The target is a RidA family protein from Caldivirga. The site is a largely hydrophobic patch where a helix lies beside strands, with a loop at one edge.

Target sequence: MMIVTAQRFIPMRVNVGPVSMGAGLNLDEFLRRVNNAVAEISRELESKGNVKAMGFTMVQVTVSNIDGLLIVGWAQVE

The binder is a nanobody, numbered sequentially along its chain rather than by an antibody scheme.

Starting sequence: QVQLVESGGGSVQAGGSLRLSCAASGNPLSRYLTGWFRQAPGKEREGVAALFFGGRIAYYADSVKGRFTVSLDNAKNTVYLQMNSLKPEDTALYYCAAGLLGSPNGRKSSGLFKYWGQGTQVTVSA

Folding the sequences together gives this model.
């Protein structure tokens, strides 16, 4: 029994000096990217073994000057 | 399986505020992607705000960012849209919606939302 992970990052906001601006994603595109990331993580986790359990967590983080959503999936595999 | 009922719509002068409510029966909304959409006469329906991951992640259309706030009250199984600094262009029929993430073919965001309310009218006069 083994725990495996996979993750994706989706930008939300770009900070340039004192200016904060959107990362070029309107609401529709942002949601589409979140959905696709969850689907891609699921497929990646399934490729690592026979999945017994799976879950997701999400957190807003800053990478350099980009505020975004980090999506982490985990799975218990055999 | 969730049924959604919106309330709180009405008429207000520009600069005013309204709070929309979307009460859910059935499954807890914390398990869903929830969102607010709006449709003005002669225009396509557009997304306004989305809330997911138990109410911890919110994202807004650029046109409402900084003026509107979406939130979830788990005890009441109700999602809210607080609308401040209202403008005549915010006039529309507002819908609450819920759905699930992870669809293998989510090409349009509206396709992520399986459950919809009846809508509540917001009218903003100059």
């Amino acid at each position: 029994m083994m725990i495996v992970t996979a993750q994706r990052f989706i930008p939300m906001r770009v900070n340039v000096g004192p200016v904060s601006m959107g990362a070029g994603l309107n609401l529709d595109e942002f949601l589409r990217r979140v959905n696709n990331a969850v689907a891609e993580i699921s497929r990646e986790l399934e490729s690592k073994g026979n999945v017994k359990a799976m879950g997701f967590t999400m957190v807003q983080v800053t990478v350099s000057n980009i505020d975004g959503l980090l999506i982490v999936g985990w799975a218990q595999v055999e | 399986q969730v049924q959604l009922v919106e309330s709180g719509g009405g008429s207000v002068q520009a600069g005013g505020s309204l709070r929309l409510s979307c009460a859910a029966s059935g499954n807890p909304l914390s398990r869903y992607l929830t969102g607010w959409f709006r449709q003005a006469p002669g225009k396509e329906r557009e997304g306004v705000a989305a809330l997911f991951f138990g109410g911890r992640i919110a994202y807004y259309a650029d046109s409402v960012k900084g003026r509107f706030t979406v939130s979830l009250d788990n005890a009441k199984n109700t999602v809210y849209l607080q609308m401040n600094s209202l403008k005549p262009e915010d006039t529309a029929l507002y819908y609450c919606a819920a759905g699930l993430l992870g669809s293998p073919n989510g090409r349009k965001s509206s396709g992520l939302f399986k459950y919809w309310g009846q809508g509540t009218q917001v009218t903003v006069s100059a």

At the start, the binder's CDR2 loop reaches across the target's helix (L27, F30, L31, V34) and strands (M12, T57, M58, Q60, L69). Its CDR3 loop lies along the helix, around target D28, L31 and N35. All structures and binding outcomes here are computed, and none is measured.

The first candidate is Y59E, and its predicted outcome is a loss of affinity. In CDR2, the binder's tyrosine rests against target M12, L27 and F30 and hydrogen-bonds to the backbone of target L25. Glutamate keeps only L27 and forms a salt bridge with target R13 as the pose shifts. The charge pair apparently cannot make up for the ring and its hydrogen bond, so the starting design stays.

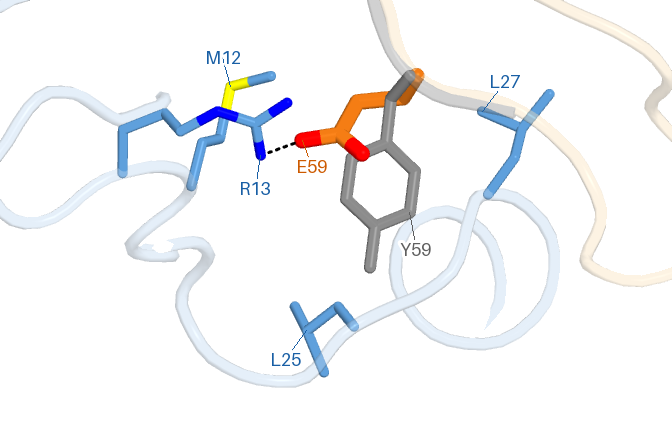
Y59E near target M12, R13, L25 and L27, with the old binder laid onto the new pose; in close-ups, the old side chain is gray, the new one orange and target residues blue. Throughout, dashed lines are the polar contacts of just the one model drawn; the discussion ignores those that don't recur across predictions.

The S109A variant's affinity is estimated to be higher than that of the starting design. This CDR3 serine hydrogen-bonds to target D28 through both side chain and backbone. Alanine shows neither bond in this model but still sits against target D28 and L31. A hydroxyl must shed water to enter an interface, so a methyl may be the cheaper fit beside leucine. S109A is carried forward.

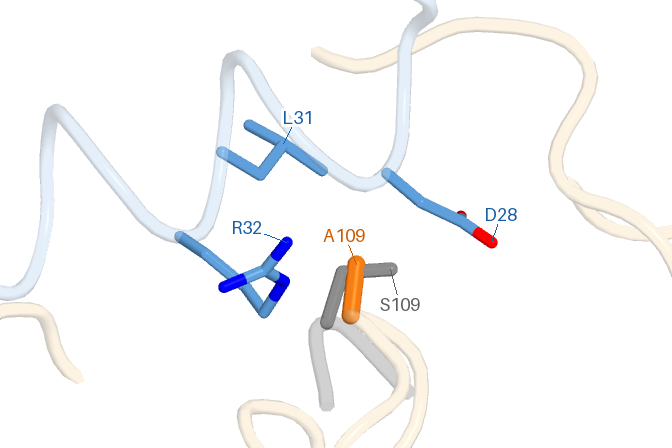
S109A with target D28, L31 and R32.

If I57V is applied next, binding is predicted to go down. The binder's isoleucine, in CDR2, touches target L69 on a strand, and so does the valine. The contacts do not explain the loss, though a side chain shorter by one carbon may fill the space less well. Isoleucine stays.

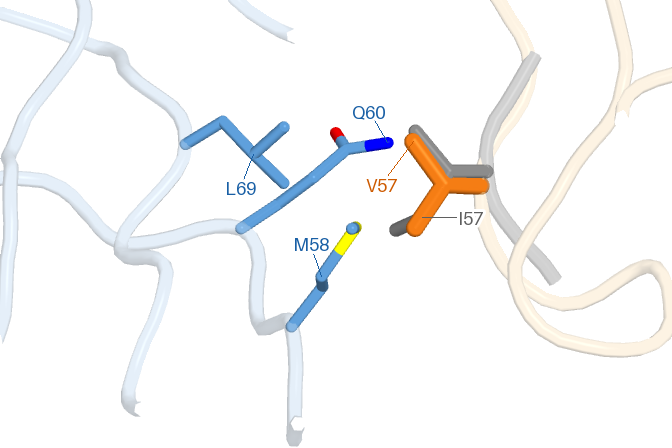
I57V with target M58, Q60 and L69.

With F53P, the modelled affinity rises. The CDR2 phenylalanine lies on target T57 and M58, while proline touches only M58. Its surroundings change too: binder L33 and F52 gain target L31, and binder I57 gains target M58, although F52 lets go of target L69. Proline is compact and restricts the backbone, which may help these neighbors settle against the target. The best design so far now carries S109A and F53P.

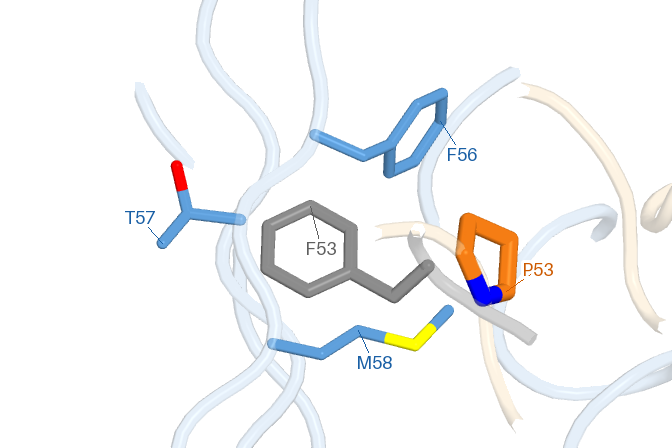
F53P with target F56, T57 and M58.

Put simply, S103L is expected to leave the binder sticking about as tightly as before. This CDR3 residue hydrogen-bonds to target N35 through its backbone, which leucine does just as serine does. The larger side chain finds no new partner, and the edit is not kept.

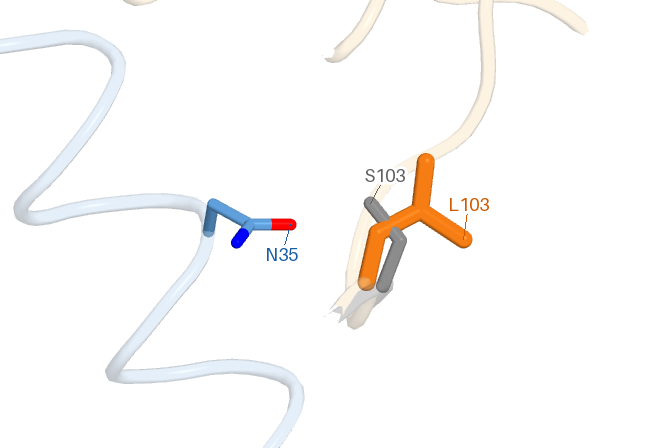
S103L with target N35.

The complex bearing F52Y is likely far looser than that of the best design so far. The binder's F52, in CDR2, nestles among target F30, L31, V34 and M58. With tyrosine, no reliable pose emerges, so its contacts cannot be read. The added hydroxyl may be hard to accommodate in such a nonpolar place. Phenylalanine is retained.

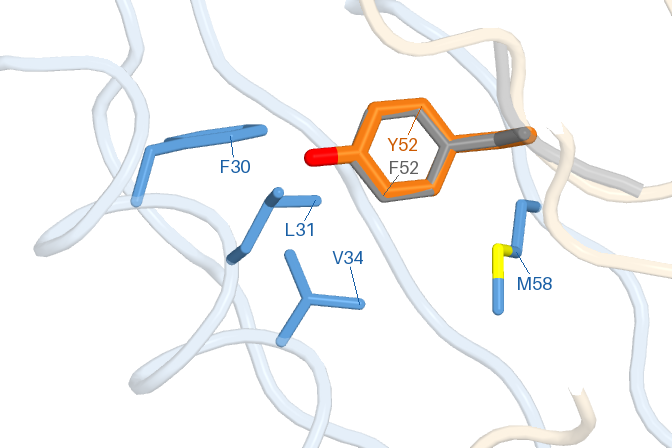
F52Y with target F30, L31, V34 and M58.

For Y59D, the predicted outcome is a loss of affinity. Aspartate still touches target M12, L27 and F30, but the hydrogen bond to the target's L25 backbone is gone. A negative charge now faces hydrophobic side chains, and binder K65 comes close to target R13, both positive. Any of these could contribute, and the edit is dropped.

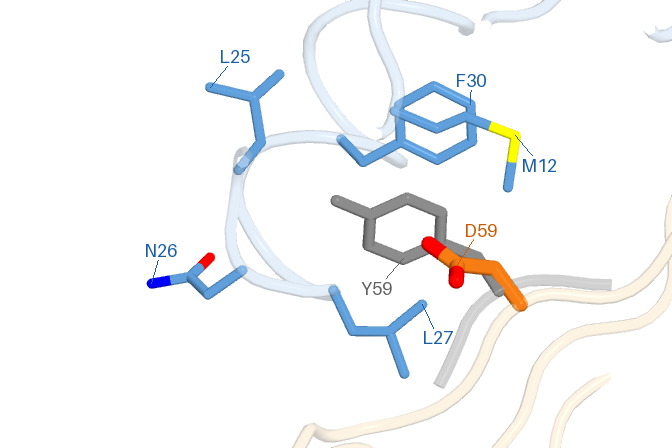
Y59D with target M12, L25, N26, L27 and F30.

The F52H variant's affinity is estimated to be lower than that of the best design so far. Histidine keeps target F30 but gives up L31, V34 and M58, instead touching target G68 and L69 and hydrogen-bonding to target Q60. The pose shifts, and binder L33 and A50 both leave target L31. A smaller, more polar ring seems unable to hold the original seating, so F52 remains.

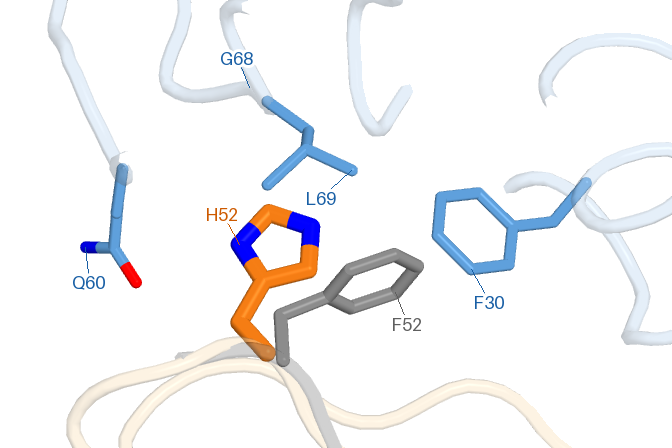
F52H with target F30, Q60, G68 and L69, the old binder laid onto the new pose.

If Y59L is applied, binding is predicted to go down sharply. Leucine meets target M12, L27 and F30 as tyrosine does, but cannot hydrogen-bond to target L25. Binder F52 trades target F30 for L69, and binder K65 again approaches target R13. Hydrophobicity alone appears insufficient here, though the contacts do not clearly explain why leucine fares worse than the acidic residues. The edit is set aside.

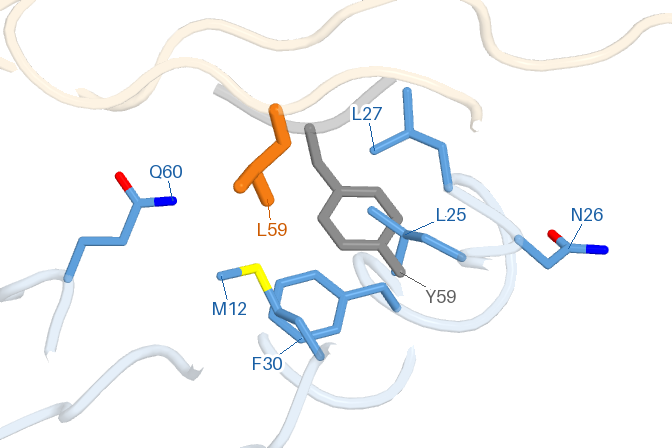
Y59L with target M12, L25, N26, L27, F30 and Q60.

With Y59V, the computed affinity falls. Valine also keeps target M12, L27 and F30 without the bond to L25, and binder K65 sits near target R13. New contacts from binder F52 to target L69 and binder D62 to target G24 do not rescue it. Charged or nonpolar, these replacements all lack tyrosine's broad ring and far-reaching hydroxyl, which is the likely common cause. Y59 stays.

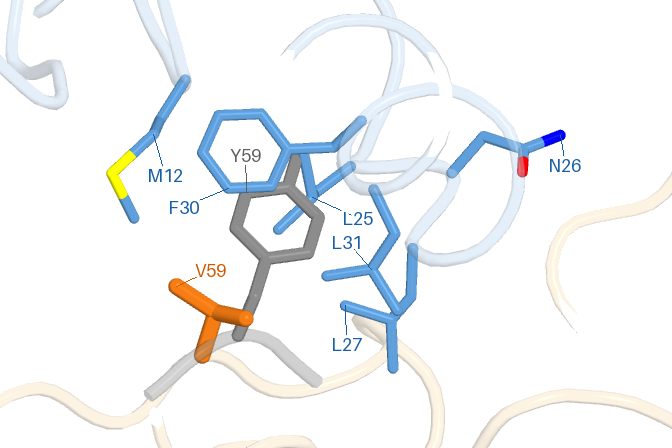
Y59V with target M12, L25, N26, L27, F30 and L31.

K108S is predicted to make the binder stick much as it did before. The CDR3 lysine only grazes target D28 and R32, and serine does the same. A charge near the interface need not matter much when it has no close partner. The best design so far is unchanged.

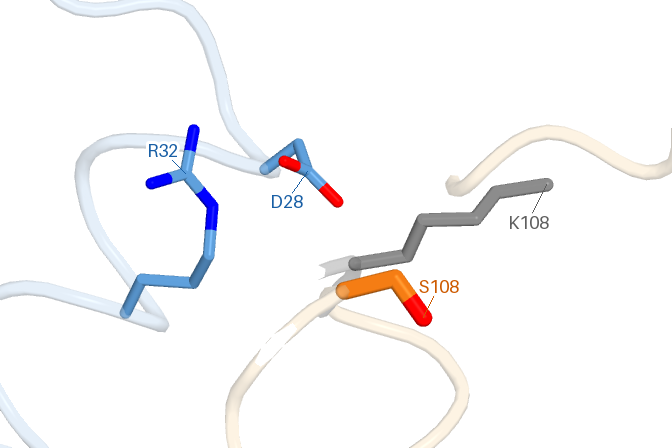
K108S with target D28 and R32.

The complex formed with G102R is likely much looser than that of the best design so far. This CDR3 glycine hydrogen-bonds through its backbone to target N35. Arginine loses that bond and merely brushes target V38 and M54, while the neighboring binder L101 comes away from target V34 and N35. A long side chain probably keeps the loop from lying close to the helix. Glycine is kept.

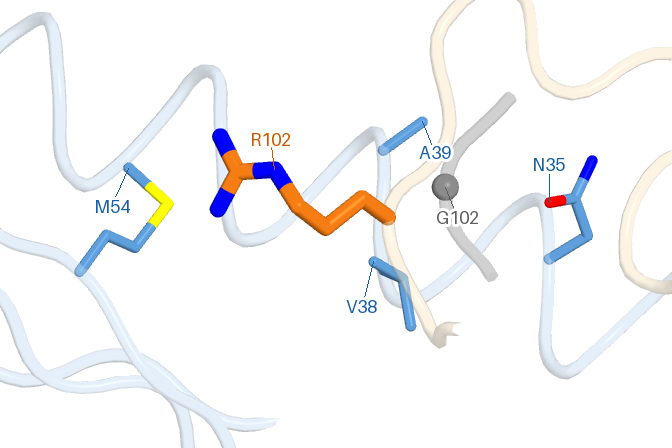
G102R with target N35, V38, A39 and M54.

For F52I, the prediction is a large loss of affinity. Isoleucine touches target M12 and F30, abandoning L31, V34 and M58. The pose shifts, so that binder Y60 and D62 hydrogen-bond to target L27 and N26 respectively, while binder L33 and A50 lose target L31. Together with tyrosine and histidine, this suggests that the position needs a ring that is both flat and nonpolar. The edit is not adopted.

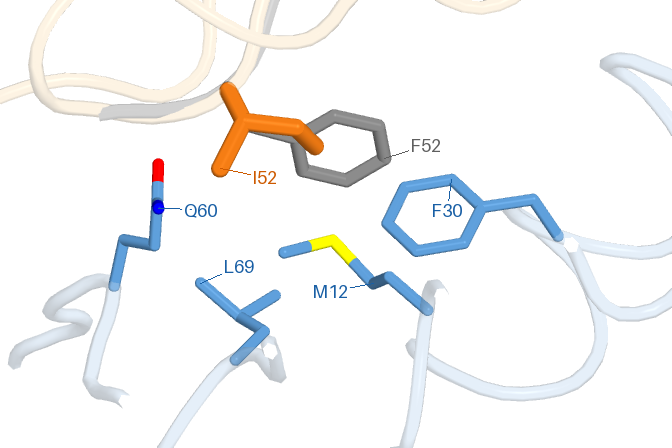
F52I with target M12, F30, Q60 and L69, the old binder laid onto the new pose.

The P53W variant's affinity is estimated to be far below that of the best design so far. Where proline touches just target M58, tryptophan spreads over target F56, T57 and M58 and hydrogen-bonds to the M58 backbone. Yet the contacts that arrived with proline disappear: binder L33 and F52 lose target L31, and binder I57 loses target M58. A bulky ring seems to gain its own contacts at its neighbors' expense, so proline stays.

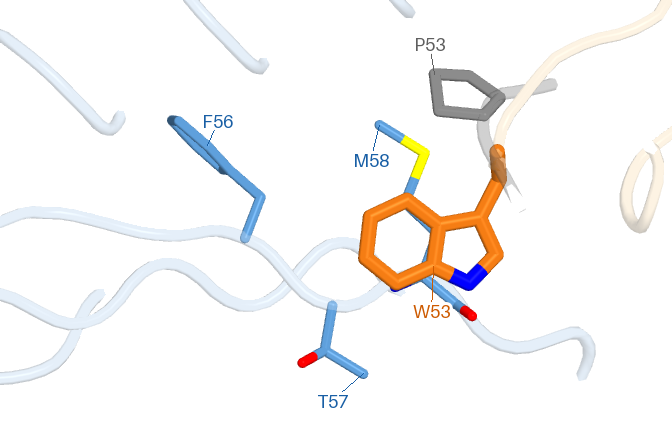
P53W with target F56, T57 and M58.

If G102L is applied, binding is expected to drop steeply. Leucine reaches target F56, but the glycine's backbone bond to target N35 is lost, as is binder L101's contact with N35. A charged and a nonpolar side chain thus cause similar damage, which points to size or backbone shape as the cause. G102 remains.

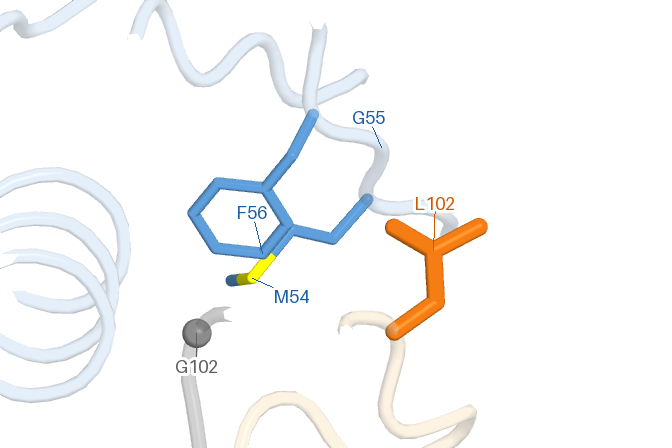
G102L with target M54, G55 and F56, the old binder laid onto the new pose.

With I57V, now made in a binder carrying P53, the predicted affinity rises. Here the isoleucine lies against target M58, V59, Q60 and L69. Valine exchanges M58 for target M12 and keeps the rest, while binder F52 regains target L69. The same edit lowered predicted affinity before F53P, so proline has probably reseated the loop in a way that suits the shorter side chain. I57V is carried forward.

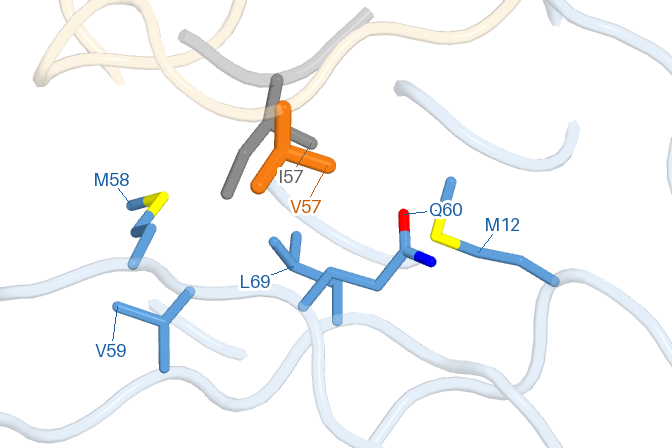
I57V with target M12, M58, V59, Q60 and L69.

The best design overall combines F53P, I57V and S109A. It is predicted to bind far better than the starting design, and its interface is modelled with confidence.

Final sequence: QVQLVESGGGSVQAGGSLRLSCAASGNPLSRYLTGWFRQAPGKEREGVAALFPGGRVAYYADSVKGRFTVSLDNAKNTVYLQMNSLKPEDTALYYCAAGLLGSPNGRKASGLFKYWGQGTQVTVSA

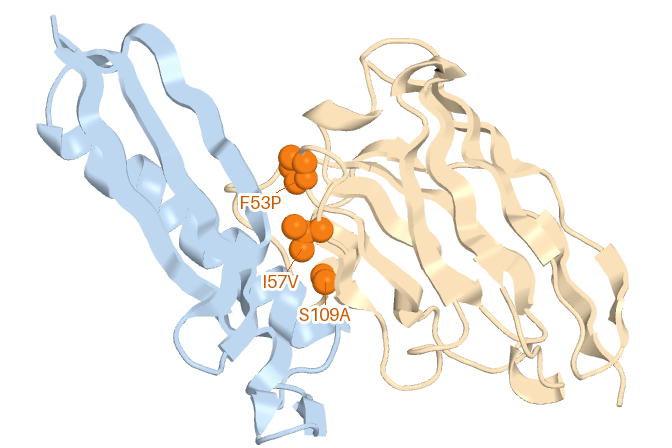
The whole final complex, with the target pale blue, the binder pale orange and side chains that differ from the start shown as orange spheres.

Against this target, the predictions favor a hydrophobic core built on the binder's CDR2. Position 52 wants phenylalanine among target F30, L31, V34, M58 and L69. Position 59 wants tyrosine, which both covers target M12, L27 and F30 and reaches the L25 backbone. Around these anchors, compact side chains do best: proline at 53 and, once proline is present, valine at 57.

Along the helix, the predictions favor glycine at binder position 102, whose backbone joins that of 103 in bonding to target N35, and alanine over serine at 109. Binder L33, A50, L112 and F113 surround target L31, and binder L101 lies against V34, N35, V38 and M58 of the target, though none of these binder positions is tested by an edit. Positions 103 and 108 each tolerate the substitution tried. The models argue against bulk at 53 or 102, polar rings or a branched side chain at 52, and acidic or aliphatic residues at 59, even when such an edit brings a new hydrogen bond or salt bridge.